# Tuning a nanobody against a bacterial peptidase domain

The target is a bacterial protein containing a peptidase S24/S26A/S26B/S26C domain.

Target sequence: MGATSERSYAFRMDFLLRKGNPNAMVLMRVAGDSMQPEIMDNDVVLIDQSKKDIIPGKIFAVGFEEAIYLKRIDMIPGKVILKSVNEERYPPISLDAQGDMAEQFRVIGKVIWSGREYR

Starting nanobody, numbered sequentially rather than by an antibody scheme: QVQLQESGGGLVQAGGSLRLSCAASGRISNIRSMGWYRQAPGKERELVATIYRSGITLYADSVRGRFTIARDNAKNTVYLQMNSLNPEDTAVYYCNAEIGPPDMVNPRAYWGQGTQVTVSS

Modelled complex:
């Protein structure tokens, strides 16, 4: 649990089992504001890596080479549309669904919880 | 806090070449990647090319083999060499920089104001 986060968080097992597969869950800290106001800079997100089937409107962690992003995803023929909650500052981005770009694109998992610490 | 300045756009005939430049300034110590996106009227903005701090590059299939991204770390500047241009490459090209600690997700993105590239037949 602590290897992927600056701080450790404890969850009740019955909560985790209700949300998904605890053995596939990982905590990650958020560095940017593209998902505000739903997920803010410096929030922590819990990602269930067993849930990779895209559900419109839900937030997923997606990977490109060295970086992981939080996005809503629309699938259309030949393209993947990556969307942010903060659309005024972060316009939708289209990616070709085939070829070298697609080889480096991965769905990591579904965001199932987020937490915010106040200072 | 990060400003991106693009240059090098313009009008070019099909088959020609252009070189775009983008210089980053401001609080630039944690840039993880820089790259180029483009947007034609009525279309979604699409990734063209990205270069990561590690030196790894990523290209859209539509530009692979024709475009080359390169970085000058001393100037925090990224270049896009665009060869064998065709009318389908016509778009506003936006520079992008992503910033954040490497152990955190969803790095913050900054955008330039864009530079027009027009390829005539």
């Amino acid at each position: 649990m602590g290897a992927t986060s600056e701080r450790s968080y404890a969850f009740r097992m019955d909560f985790l089992l209700r949300k998904g597969n605890p053995n596939a869950m990982v905590l990650m800290r958020v560095a940017g504001d593209s998902m505000q106001p739903e997920i803010m800079d410096n929030d922590v997100v819990l990602i269930d890596q067993s849930k990779k089937d895209i559900i419109p409107g839900k937030i997923f962690a997606v990977g490109f080479e060295e970086a992981i992003y939080l996005k809503r995803i629309d699938m259309i023929p030949g393209k993947v549309i990556l969307k942010s909650v903060n659309e005024e500052r972060y316009p939708p981005i289209s990616l070709d669904a085939q070829g070298d770009m697609a080889e480096q694109f991965r769905v990591i998992g579904k965001v199932i919880w987020s937490g915010r610490e106040y200072r | 806090q990060v400003q991106l300045q693009e240059s090098g756009g313009g009008l070019v005939q099909a088959g020609g070449s252009l070189r775009l430049s983008c210089a980053a300034s401001g609080r630039i110590s944690n840039i993880r990647s820089m790259g180029w996106y483009r947007q034609a009227p009525g279309k979604e903005r699409e990734l063209v090319a990205t270069i990561y701090r590690s030196g790894i590059t990523l290209y859209a299939d539509s530009v692979r083999g024709r475009f080359t991204i390169a970085r000058d770390n001393a100037k925090n500047t990224v270049y896009l060499q665009m060869n064998s241009l065709n009318p389908e490459d016509t778009a506003v090209y936006y520079c992008n920089a992503e910033i954040g600690p490497p152990d955190m997700v969803n790095p913050r993105a900054y955008w330039g104001q864009g530079t027009q590239v027009t390829v005539s037949s």

The site spans target strands and loops around M28–S34, F64–L70 and R89–D96, plus helical M101 and Q104. All structures and binding effects here are computed, not measured. Each variant is compared with the parent sequence, the best design so far.

## 1. N106Y

Does N106Y, in CDR3, improve predicted binding, or is it a liability?

Result: It's a major liability. Binder N106 hydrogen-bonds to target S34 and the backbones of I68 and L70. With tyrosine, no reliable pose emerges, suggesting too little room for a ring.

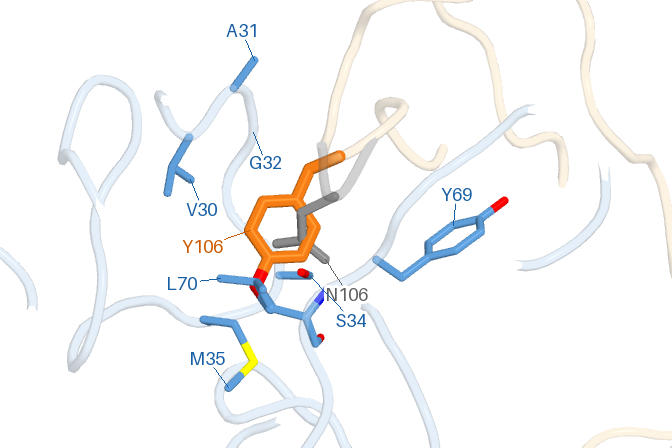
N106Y near target S34, Y69 and L70, with the old side chain gray, the new one orange and target residues blue. These views use one predicted model apiece and draw its polar contacts as dashes; some don't hold up in repeat predictions, and the text doesn't count them.

## 2. Y52H/A109Y

Is it true that Y52H/A109Y would leave binding unaffected?

Result: No, predicted binding drops. In the parent sequence, CDR2's Y52 rests against target E65, and CDR3's A109 against target Y90. The variant has no dependable pose, and neither change can be blamed individually.

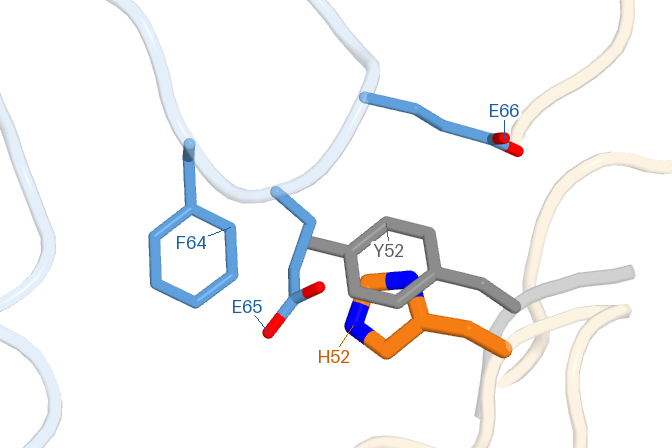
Y52H beside target F64, E65 and E66.

## 3. P107S

Is the effect of P107S, in CDR3, on predicted affinity positive, negative or null?

Result: Positive. Proline packs against target Y69, whereas serine only grazes it, A31 and G32. Binder E98 loses its hydrogen bond and packing with Y69, but binder R32 and M104 gain contacts with target A67 and V30. Removing proline's constraint may let this version of the loop settle better. S107 joins the parent sequence.

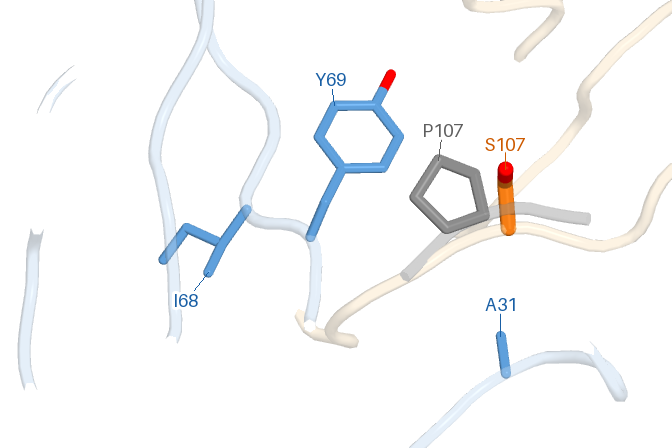
P107S with target A31, I68 and Y69.

## 4. Y52H

Does Y52H alone help modelled binding, or hurt it?

Result: Neither; it's neutral. Binder Y52 now lies against target F64, and histidine keeps that contact, so a smaller ring seems sufficient. This casts suspicion on A109Y in variant 2, although the parent sequence differed. Y52 stays.

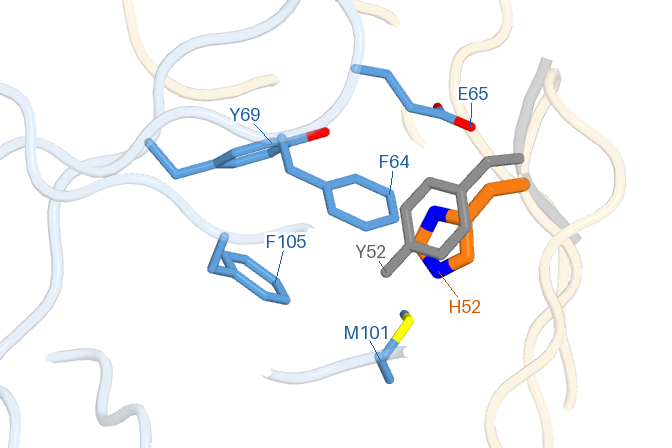
Y52H near target F64, E65 and M101.

## 5. I56V

Would I56V, in CDR2, leave binding unaffected?

Result: No, binding is predicted to fall. Isoleucine packs against target F64 and M101, while valine, one carbon shorter, contacts E65 instead. Binder A109 gains backbone hydrogen bonds to target R89 and Y90, but the lost hydrophobic packing may matter more.

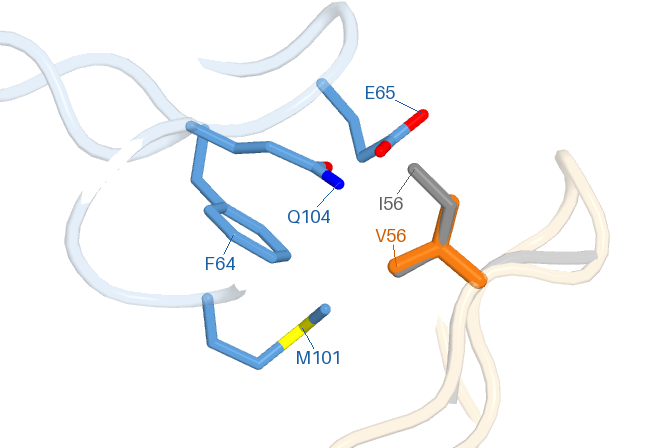
I56V among target F64, E65, M101 and Q104.

## 6. E98K

Is the computed effect of E98K, in CDR3, positive, negative or null?

Result: Strongly negative. Binder E98 only brushes target Y69, yet reversing its charge leaves no convincing pose. So faint a contact doesn't explain the loss.

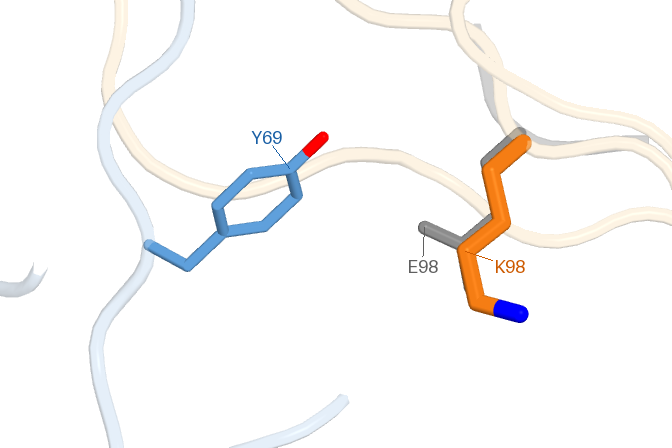
E98K beside target Y69.

## 7. D103Y

Does D103Y, in CDR3, improve predicted binding, or is it a liability?

Result: Neither. Both side chains merely skim target M28, so the ring apparently finds little to grip. Elsewhere, binder A109 gains backbone hydrogen bonds while M104 and R108 each lose some packing. D103 stays.

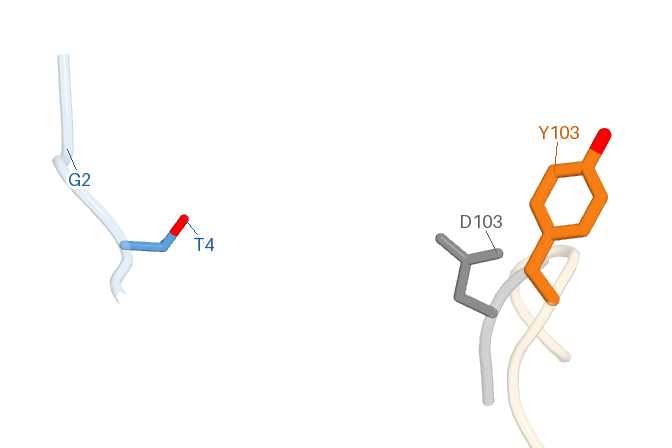
D103Y with target G2 and T4.

## 8. R108Y

Is it true that R108Y, in CDR3, would leave affinity unchanged?

Result: No, predicted affinity rises. Arginine lies against target A31 and G32 and forms a salt bridge with D41. Tyrosine keeps that packing, and both hydrogen-bonds to and packs against D41. A flat ring may cover these small residues better than a flexible charged chain. Y108 is carried forward.

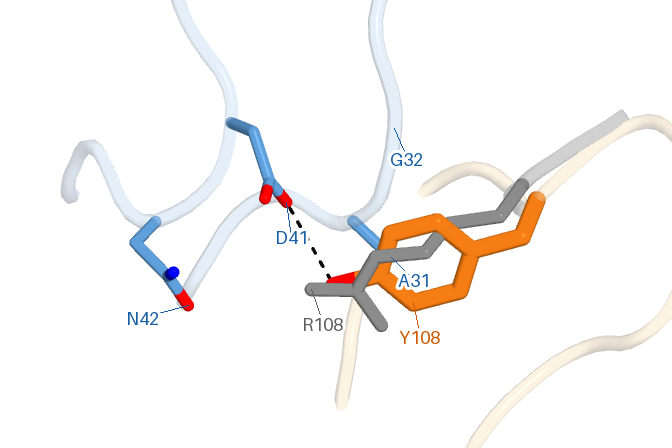
R108Y with target A31, G32 and D41.

## 9. R53E/I56K

Is the effect of R53E/I56K, both in CDR2, on predicted affinity positive, negative or null?

Result: Essentially null. Binder position 53 loses its salt bridge to target E66, and position 56 moves from target F64 and M101 to E65. Lysine near an acid might offset the losses, but the two changes can't be separated. Neither is kept.

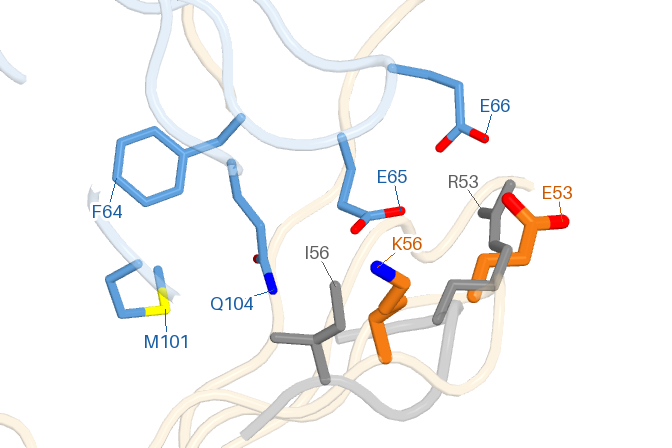
R53E/I56K near target F64, E65, E66 and M101.

## 10. Y52F

Does Y52F strengthen modelled binding, or weaken it?

Result: Neither. Both rings pack against target F64 and M101, though binder I56 loses touch with M101. As with histidine, the tyrosine hydroxyl appears dispensable. The parent sequence stands.

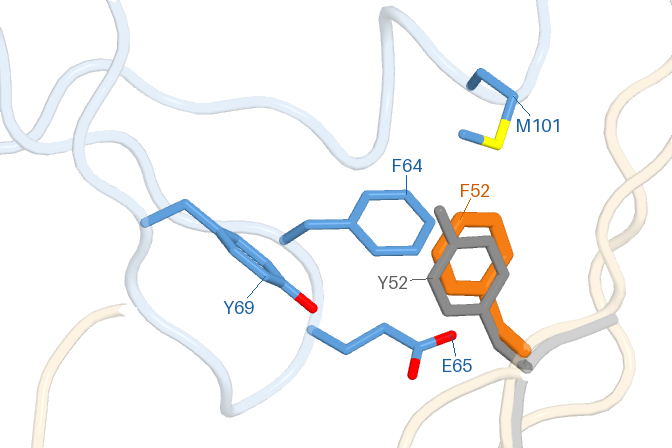
Y52F beside target F64 and M101.

## 11. N106W

Would N106W leave binding unaffected?

Result: No, predicted binding drops sharply. Asparagine fits between target S34, I68 and L70, whereas tryptophan yields no trustworthy pose. Crowding is again the likely cause.

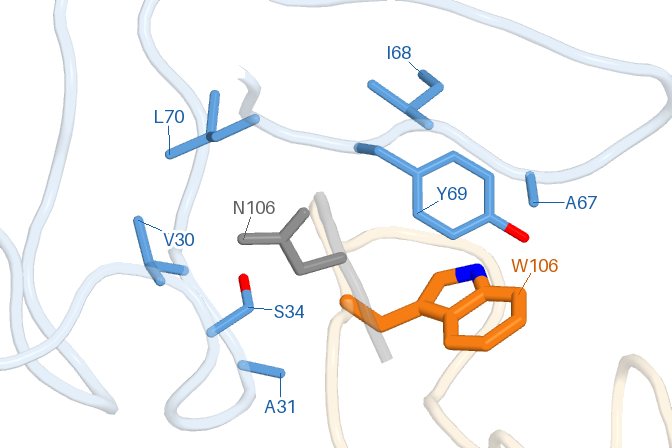
N106W among target S34, I68 and L70.

## 12. S107P

Is the computed effect of S107P positive, negative or null?

Result: Strongly negative. Restoring proline brings back packing on target Y69, from both this position and binder E98, but binder R32 loses target A67. This mirrors variant 3 and suggests that proline suits the loop poorly with its present neighbours.

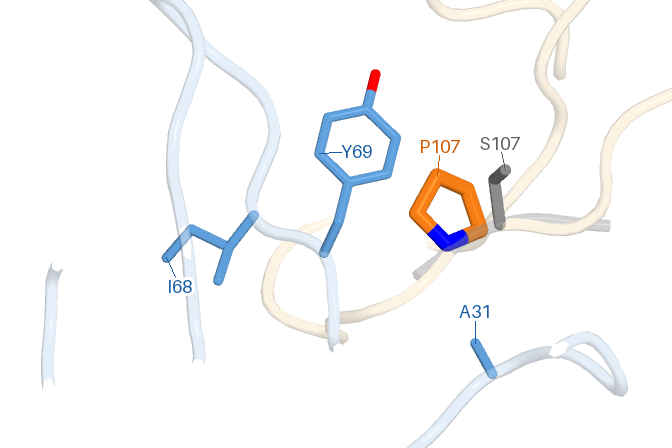
S107P with target A31, I68 and Y69.

## 13. N106M

Does N106M improve predicted binding, or is it a liability?

Result: It's a serious liability, with no credible pose. Methionine is flexible, but it is longer than asparagine and cannot replace its side-chain hydrogen bonds. Even without a ring, extra bulk seems unwelcome beside target S34 and L70.

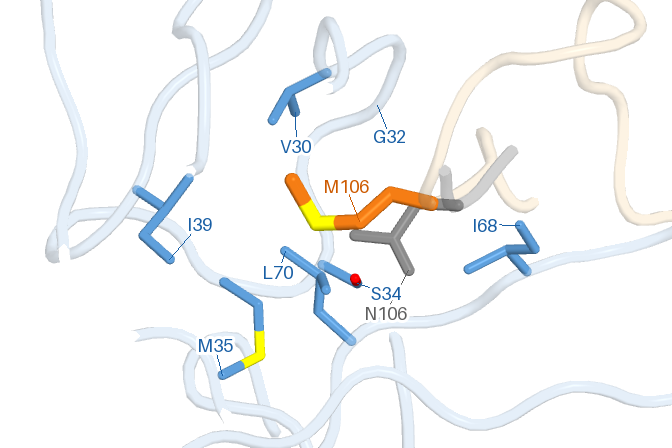
N106M near target S34, I68 and L70.

## 14. N106G/S107P

Is it true that N106G/S107P would leave binding unaffected?

Result: No, predicted binding rises greatly. Glycine gives up asparagine's contacts with target S34 and L70 but keeps the backbone hydrogen bond to I68. Where serine made only glancing contact, proline packs on target Y69 and Y90, with backbone hydrogen bonds to D33 and Y90. Binder R32 also gains target I68 and Y69, and binder R53 bonds to E65 through its backbone.

S107P alone fares badly on the same parent sequence, so glycine's small size and backbone freedom probably let proline settle into place. Glycine with serine is untested. Both changes are carried forward.

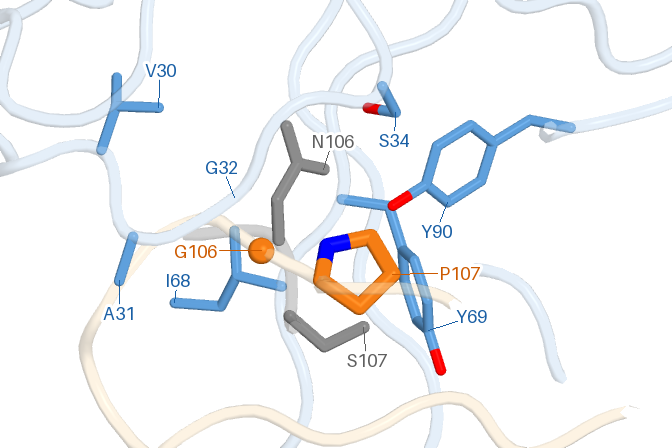
N106G/S107P with target S34, I68, Y69 and Y90.

## 15. I56R

Is the effect of I56R on predicted affinity positive, negative or null?

Result: Strongly negative. Isoleucine packs against target F64, M101 and Q104; arginine contacts E65 instead. Binder Y52 also loses target M101, and binder R32 loses I68 and Y69. Leaving the hydrophobic patch probably costs something, though lysine does so harmlessly alongside R53E, so context seems to matter.

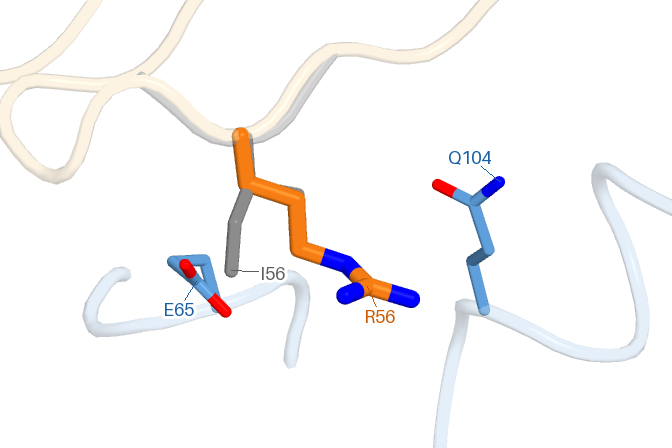
I56R near target E65 and Q104, with the old binder laid onto the new pose.

## 16. Y108R

Does Y108R help modelled binding, or hurt it?

Result: It hurts considerably. Arginine forms a salt bridge with target D41 but loses tyrosine's packing on A31 and D41. Binder R32 trades target I68 and Y69 for a salt bridge with E66. As in variant 8, the ring's fit seems worth more than charge pairing.

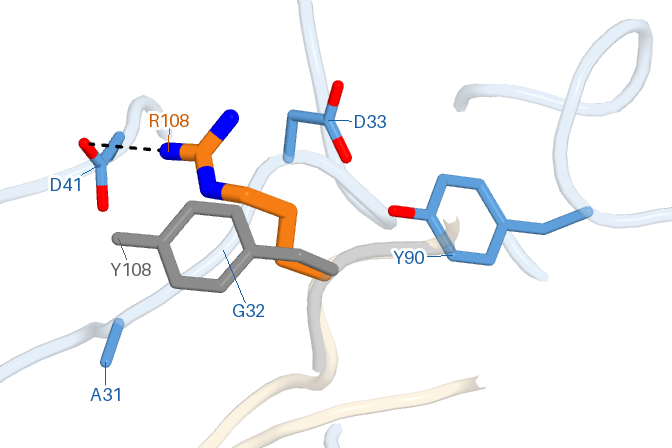
Y108R with target A31, G32 and D41.

## The best design

Variant 14 is the best overall, with a confidently modelled interface and far better predicted binding than the start. Its net changes are N106G/R108Y, since position 107 returns to proline.

Final sequence: QVQLQESGGGLVQAGGSLRLSCAASGRISNIRSMGWYRQAPGKERELVATIYRSGITLYADSVRGRFTIARDNAKNTVYLQMNSLNPEDTAVYYCNAEIGPPDMVGPYAYWGQGTQVTVSS

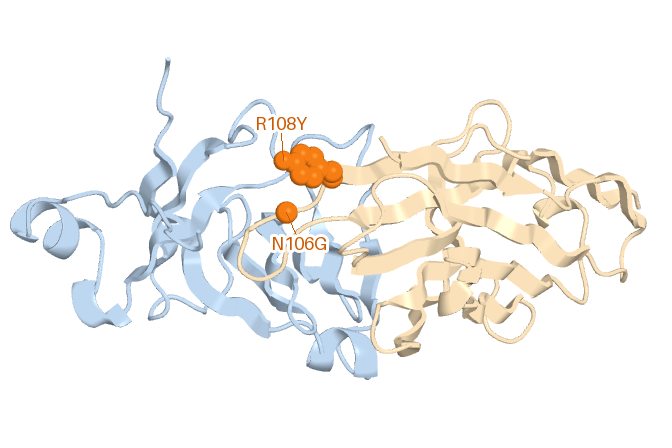
The final complex, with the target pale blue, the binder pale orange and side chains that differ from the start as orange spheres.

## What this target wants

The predictions favor a close-fitting CDR3. Binder V105, never varied, pairs its backbone with target R29 and A31. After it, the preferred run is glycine at 106, proline at 107 against target Y69 and Y90, and tyrosine at 108 over target A31, G32 and D41. With asparagine at 106, serine is the better choice at 107.

In CDR2, they favor isoleucine at 56 on target F64 and M101, beside a ring at 52, where tyrosine, phenylalanine and histidine perform alike. Binder position 103 tolerates tyrosine but gains nothing from it.

They argue against bulky side chains at binder position 106, lysine at 98, valine or arginine at 56, and arginine at 108, despite its salt bridge. A109Y remains suspect but is untested alone.